The target was xanthine phosphoribosyltransferase, a purine salvage enzyme from Pseudomonadota. The site lay across two helical stretches, which offered mostly aliphatic side chains and an arginine, and the serine-rich loops beside them.

Target sequence: MHELDQRIRAEAVYLGDGIVKLDSFLNHRIDTLLMTQIGVELARLLIAAGASSVSTVLTAETSGIAPALTTAQALGVPMVFARKKRPATLAAECYQSSARSHTKGEIATLYVSTEFLSRDDRVVIVDDFLGTGETAEALLDLVEQSSATLCGIGYVIEKVYEHGRDHMRKIDAPIVSLARIDIDNEQVVLR

Starting nanobody (VHH): QVQLQESGGGLVQAGGSLRLSCAASGSTSNINTMGWYRQAPGKEREFVAGITRLGVPSYADSVKGRFTISRDNAKNTVYLQMNSLKPEDTAVYYCAVRLWSRRGGLTFEASAVDYWGQGTQVTVSS

Structure prediction before any mutation:
Amino acid sequence: MHELDQRIRAEAVYLGDGIVKLDSFLNHRIDTLLMTQIGVELARLLIAAGASSVSTVLTAETSGIAPALTTAQALGVPMVFARKKRPATLAAECYQSSARSHTKGEIATLYVSTEFLSRDDRVVIVDDFLGTGETAEALLDLVEQSSATLCGIGYVIEKVYEHGRDHMRKIDAPIVSLARIDIDNEQVVLR
Amino acid sequence: QVQLQESGGGLVQAGGSLRLSCAASGSTSNINTMGWYRQAPGKEREFVAGITRLGVPSYADSVKGRFTISRDNAKNTVYLQMNSLKPEDTAVYYCAVRLWSRRGGLTFEASAVDYWGQGTQVTVSS
Repeated sequence: MHELDQRIRAEAVYLGDGIVKLDSFLNHRIDTLLMTQIGVELARLLIAAGASSVSTVLTAETSGIAPALTTAQALGVPMVFARKKRPATLAAECYQSSARSHTKGEIATLYVSTEFLSRDDRVVIVDDFLGTGETAEALLDLVEQSSATLCGIGYVIEKVYEHGRDHMRKIDAPIVSLARIDIDNEQVVLR
Repeated sequence: QVQLQESGGGLVQAGGSLRLSCAASGSTSNINTMGWYRQAPGKEREFVAGITRLGVPSYADSVKGRFTISRDNAKNTVYLQMNSLKPEDTAVYYCAVRLWSRRGGLTFEASAVDYWGQGTQVTVSS
């Protein structure tokens, strides 16, 4: 996606230790025109990769919500986001990601009400970054518990140096990304 | 209530082209997805192409690369450009509208369509 690549080249900030800051347009201040374009392009890539008859877009709060919302709008479907804490408003039963899926440090348990994800759903997962793939593993656990069909996974930014695509190589669904970034001489580069 | 009016069908030689149009009228503010289905004699109605309000198209495998769907939201009109037509494309083509989807956007199941057009005949001679 040309416009996204240009914005990454102009505005990405490398903070060291593999941390990339895109706060000026993606993660804190959102460029809404660009974010709409991101959603349209993710929808096009997912369909081209074989995601058919999608019923819902699934993400986790918080940074994934904006690209998931615009992708859902582009697909003409609702979106659902997993919560990091069991809120009081979730009085109904929830799917909950397993503690084993979050054994690597500070990853929170994820919750989705059973009202909004079921075996009749055909789901795409959308998130802003593909890092190691641990958030995707938690969301996949929720999809499995619900018996929904996974149709694809879409990312705005893939951090190729974190190898999340390889960690998810056994998933029987397409994994797409709009931009692939790497670190070279302490600088963000596009692949 | 939504009313759909198709136009542009007809008889064409194999390898030829046709452009279908469908104008929606009435209560059109909640239209999300517009598309085309077709039905050959003795067969079930099948999905051909659909397009969301943001302009994201989807195609049946049998028409990919030959057909192009487009949409004019200001006119509430959907178009189907059909190129490289084959005799197996012979069918009645139905305009279809989905309002806000409760369970899916670009579904291939006819049961999810909220409004149907009257249909327009497309005949491709060999």

Every structure and binding verdict here came from computation, not experiment. Residues are numbered sequentially along each chain, without an antibody scheme.

At the start, the binder's CDR2 lay against the helices through Thr52, Leu54, Gly55 and Val56, and Asn32 of CDR1 hydrogen-bonded to the backbone of target Gly76. From CDR3, Trp100, Arg103 and Gly105 met target Pro78, Ser118 and Val54, respectively.

In trial 1, Pro57Ala was predicted to benefit binding relative to the start. This CDR2 position only grazed target Ile47 with either side chain, so the contacts did not explain the gain; removing the proline ring may have let the neighbouring backbone settle. The variant became the baseline.

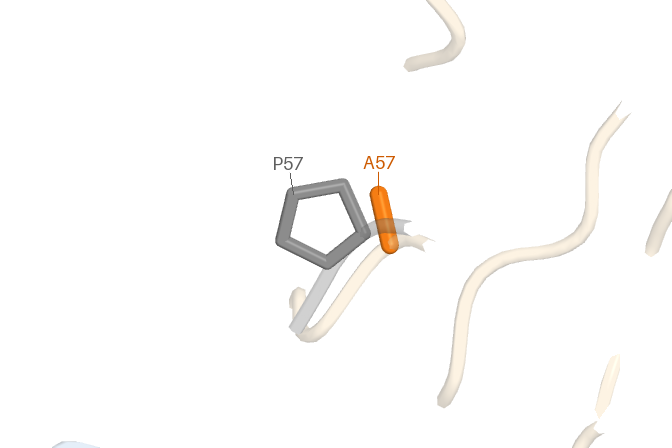
Pro57Ala, with the old side chain gray and the new one orange; target residues, blue in close-ups, are too distant to appear here. Each close-up shows one of several predicted models, with close polar atoms joined by dashes; a bond that most other predictions lack is treated as absent in the text.

With Thr52Asn, in trial 2, the binder's predicted affinity fell sharply. Thr52 had hydrogen-bonded to the backbone of target Ala74 while resting against Ala74 and Leu75, and the variant could not be placed reliably. Asparagine can also donate a hydrogen bond, but its longer, flatter shape probably fitted poorly. Thr52 stayed.

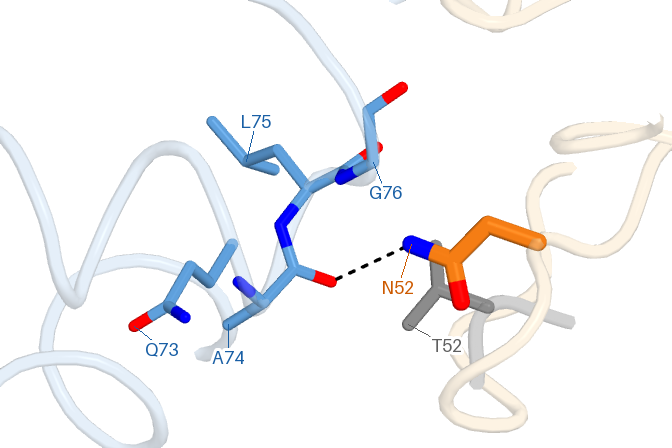
Thr52Asn beside target Gln73, Ala74, Leu75 and Gly76.

Trial 3 assessed Gly104Asp + Leu106Phe, and the computed verdict was strongly detrimental. Both CDR3 residues had made light contact, Gly104 around target Val54 and Gly76, and Leu106 around Ile47 and Leu75. No dependable pose emerged. Added charge or bulk could have disturbed the loop, but neither mutation could be blamed alone, and both were dropped.

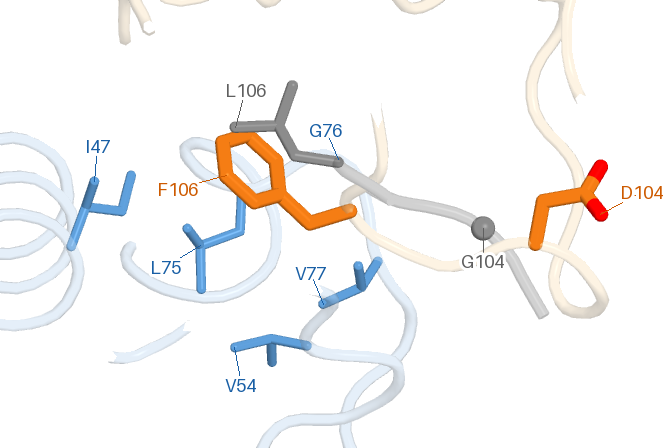
Gly104Asp + Leu106Phe with target Ile47, Val54, Leu75, Gly76 and Val77.

Thr52Ala + Arg102Gly, trial 4, seemed to hurt modelled binding and was discarded. Alanine, lacking a hydroxyl, lost the hydrogen bond to target Ala74 along with the close packing. In CDR3, glycine gave up only faint contacts with target Glu115 and Phe116. The chemical loss was more obvious at position 52, though the two effects were not separated.

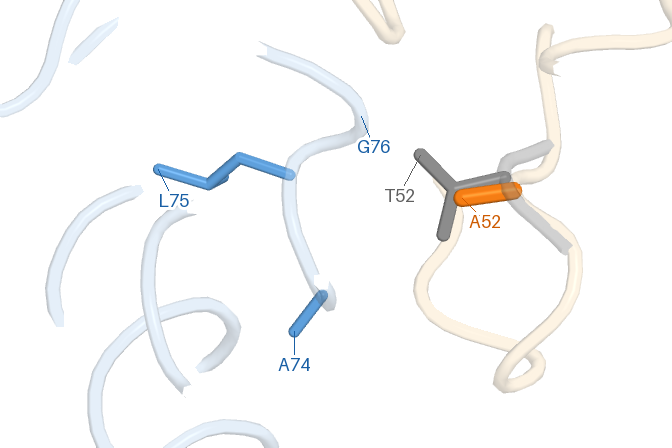
Thr52Ala near target Ala74, Leu75 and Gly76.

In trial 5, Gly55Ile was predicted to be detrimental relative to the baseline. Gly55 by then only brushed target Arg44, whereas the isoleucine's backbone hydrogen-bonded to it. That did not account for the loss; perhaps a β-branched residue strained this part of CDR2. Glycine was kept.

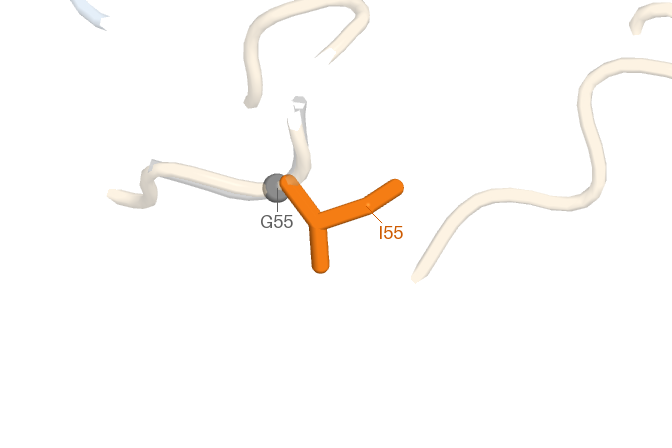
Gly55Ile, with no target residue near enough to be drawn.

When the binder carried Leu54Gln + Phe108Met, in trial 6, its expected affinity held about steady. Gln54 still lay against target Ala74 but lost leucine's packing with Val40 and Gln73. Met108, in CDR3, kept its backbone bond to target Ser53 but no longer packed against Ser52. A new salt bridge from binder Arg103 to target Asp121 may have offset those losses. The baseline stood.

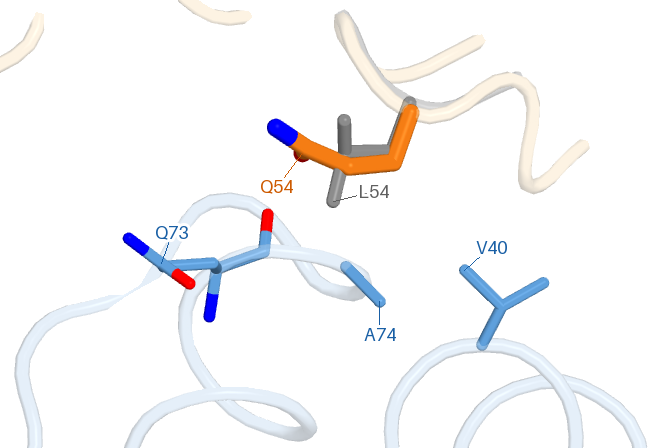
Leu54Gln with target Val40, Gln73 and Ala74.

Trial 7 tested Phe108Lys, and the computed verdict was beneficial. Phenylalanine had leaned on target Ser52 and bonded through its backbone to Ser53, while lysine merely skimmed Ser53. Reduced contact was no explanation in itself, but a flexible, charged side chain may have suited these polar surroundings better than a hydrophobic one. Lys108 joined the baseline.

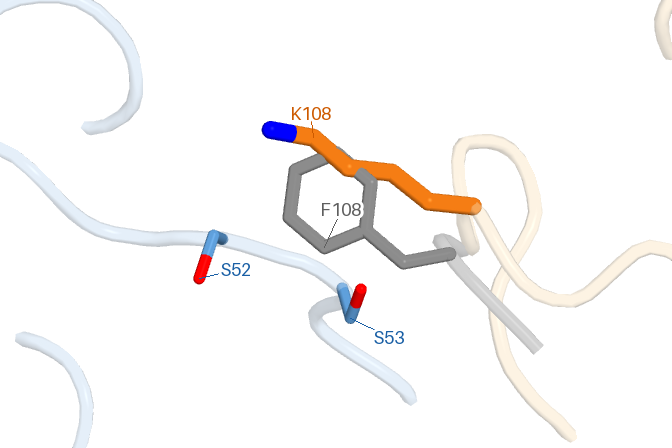
Phe108Lys beside target Ser52 and Ser53.

Gly104Gln, trial 8, appeared to weaken predicted binding. The position's slight contacts shifted from target Val54, Ser55 and Val77 to Gly76 and Val77, and binder Trp100 gained packing against Gly76. Together with the earlier aspartate variant, this suggested that the loop needed glycine's small size or backbone freedom. Gly104 remained.

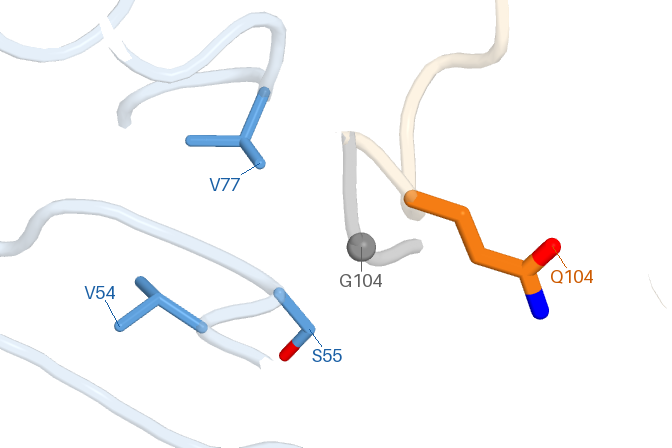
Gly104Gln near target Val54, Ser55 and Val77.

In trial 9, Ser58Leu + Arg103Asn was predicted to improve on the baseline. Ser58 in CDR2 had made no lasting contact, but leucine reached target Ile47, a natural aliphatic partner. Asn103 gave up the salt bridge to target Asp121. Elsewhere, binder Leu106 and Thr107 gained hydrogen bonds to target Ser53, and Gly55 lost its backbone bond to target Arg44. The new packing and bonds plausibly outweighed the losses, though neither mutation was tested alone. Both were carried forward.

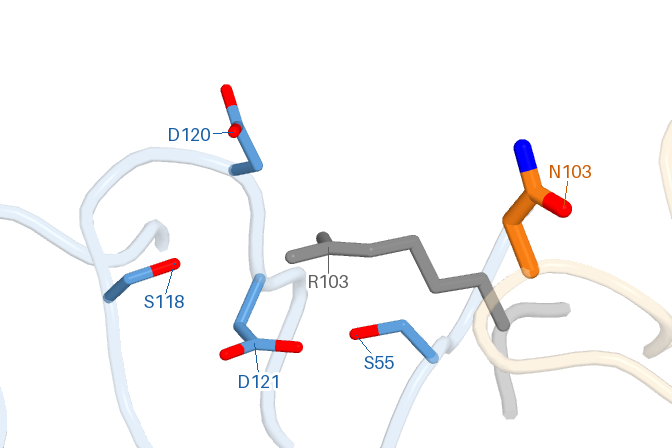
Arg103Asn with target Ser55, Ser118, Asp120 and Asp121.

With Leu54Trp, in trial 10, computed affinity fell. Tryptophan kept the packing against target Gln73 and Ala74 and added a hydrogen bond to the Gln73 backbone, while binder Trp100 gained contact with target Val77. However, the packing against target Val40 was lost, suggesting that the broad indole fitted between the helices less well. Leucine stayed.

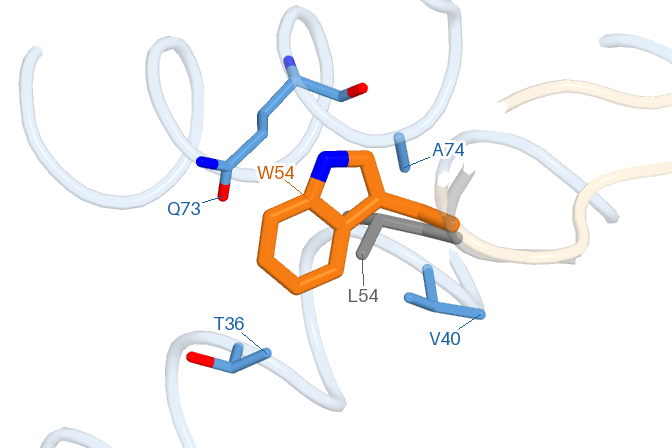
Leu54Trp among target Thr36, Val40, Gln73 and Ala74.

Trial 11 examined Asn32Arg + Leu54Arg, and the modelled verdict was severely detrimental. Asn32 had bonded to the backbone of target Gly76, and Leu54 had covered Val40, Gln73 and Ala74. Long cationic side chains probably matched these close-fitting spots badly, but without a trustworthy pose the new contacts were unknown. Neither was retained.

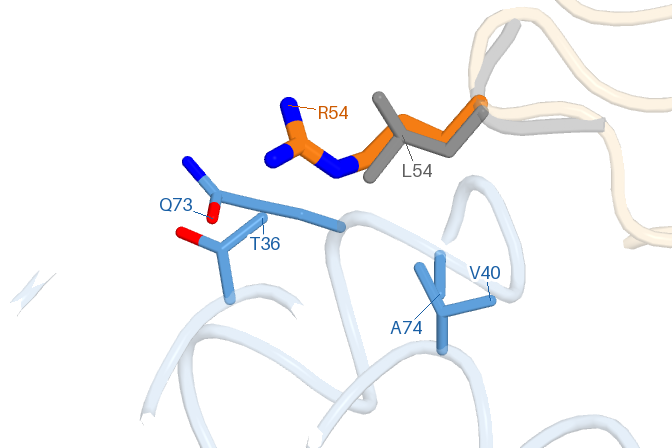
Leu54Arg, laid onto the earlier design's pose, with target Thr36, Val40, Gln73 and Ala74.

Gly105His, trial 12, seemed to hurt predicted binding greatly and was set aside. Glycine had lightly touched target Val54, Leu75, Gly76 and Val77. Histidine pressed against Ser53, Val54 and Ser55 instead, and binder Trp100 met target Val77. The extra contact may have reflected crowding, with a ring wedged where the CDR3 backbone had run close to the target.

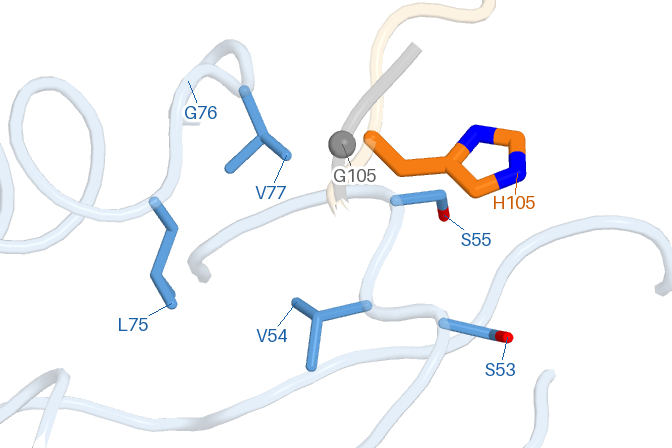
Gly105His with target Ser53 to Ser55 and Leu75 to Val77.

In trial 13, Asn32Asp + Leu54Met was expected to bind far less well than the baseline. Methionine retained leucine's packing partners, and binder Trp100 again reached target Val77, but Asp32 lost the hydrogen bond and close contact with target Gly76. If asparagine had donated to a backbone carbonyl, a carboxylate could not have replaced it. That made position 32 the likelier cause, though unproven, and both mutations were dropped.

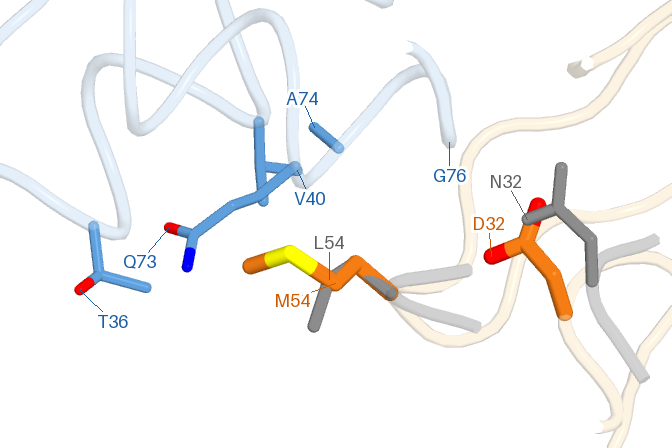
Asn32Asp + Leu54Met with target Thr36, Val40, Gln73, Ala74 and Gly76.

Once the binder carried Val56Gly, in trial 14, its predicted affinity dropped steeply. Valine had nestled against target Ala43, Arg44 and Ala74, and the variant found no convincing pose. Glycine presumably left that space empty and loosened CDR2 as well. Val56 was kept.

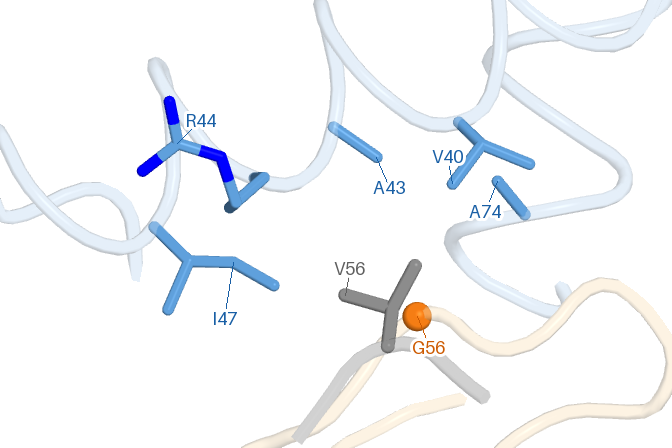
Val56Gly facing target Val40, Ala43, Arg44, Ile47 and Ala74.

Trial 15 tested Leu106Met, and the computed verdict was detrimental. Both residues made the same main-chain hydrogen bond with the backbone of target Ser53, so the contacts left the loss unexplained. Methionine's greater flexibility may have carried a cost. The baseline was unchanged.

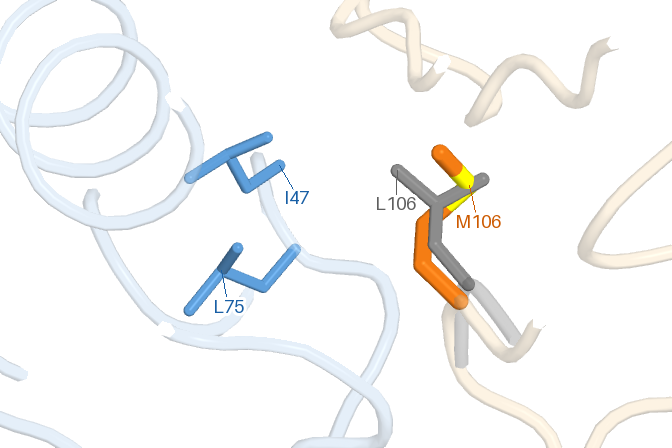
Leu106Met near target Ile47 and Leu75.

Gly55Glu, trial 16, seemed not to matter for modelled binding and was not adopted. Like isoleucine earlier, glutamate turned a glancing contact with target Arg44 into a backbone hydrogen bond, and no salt bridge appeared despite the opposite charges. The position evidently had room for a side chain, perhaps more readily a polar one without β-branching.

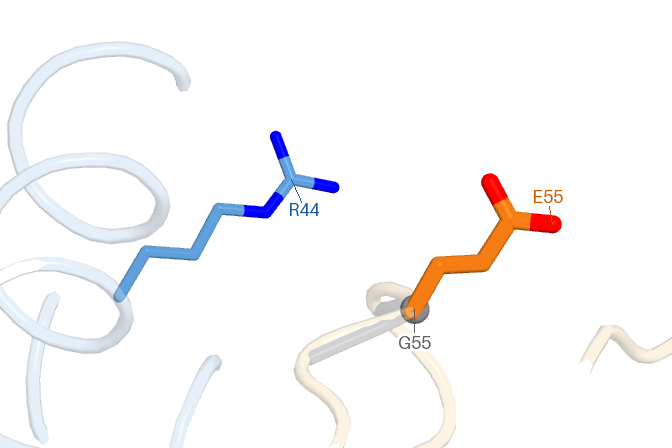
Gly55Glu beside target Arg44.

In trial 17, Val56Thr was predicted to be highly detrimental relative to the baseline. Threonine still packed against target Ala43 and added a hydrogen bond to the Ala74 backbone, but lost valine's packing with Arg44 and Ala74. The two side chains are nearly the same shape, so the likely penalty was burying a hydroxyl in place of a methyl group. Valine stayed.

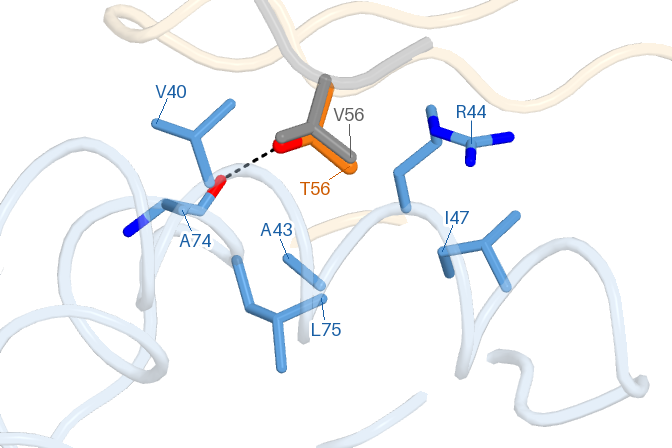
Val56Thr with target Val40, Ala43, Arg44, Ile47, Ala74 and Leu75.

The best design overall was that of trial 9, carrying Pro57Ala + Ser58Leu + Arg103Asn + Phe108Lys. It was predicted to bind far better than the start, with a confidently modelled interface.

Final sequence: QVQLQESGGGLVQAGGSLRLSCAASGSTSNINTMGWYRQAPGKEREFVAGITRLGVALYADSVKGRFTISRDNAKNTVYLQMNSLKPEDTAVYYCAVRLWSRNGGLTKEASAVDYWGQGTQVTVSS

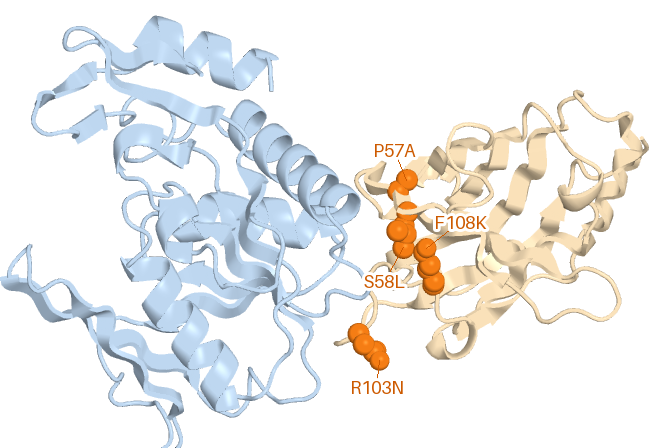
The final complex, with the target pale blue, the binder pale orange and the side chains that differ from the start as orange spheres.

The predictions favored a binder that laid aliphatic CDR2 side chains on the target's helices: Leu54 against Val40, Gln73 and Ala74, Val56 against Ala43, Arg44 and Ala74, and Leu58 against Ile47. Beside them they favored short, neutral polar residues that bonded to target backbone, Thr52 to Ala74 and Asn32 to Gly76. CDR3 held the target's loops, with Leu106 and Thr107 bonding to Ser53, and Arg102 bonding to Ser118 and pairing with Asp121. At the lightly touching binder positions 57 and 108, alanine and lysine were preferred to the original rings.

The changes to avoid, by the same predictions, were side chains at binder Gly104 or Gly105, a smaller or polar residue at 56, tryptophan at 54, isoleucine at 55, and replacement of Thr52, Leu106 or, less certainly, Asn32. An extra hydrogen bond did not rescue modelled binding when it came at the expense of packing against the helices.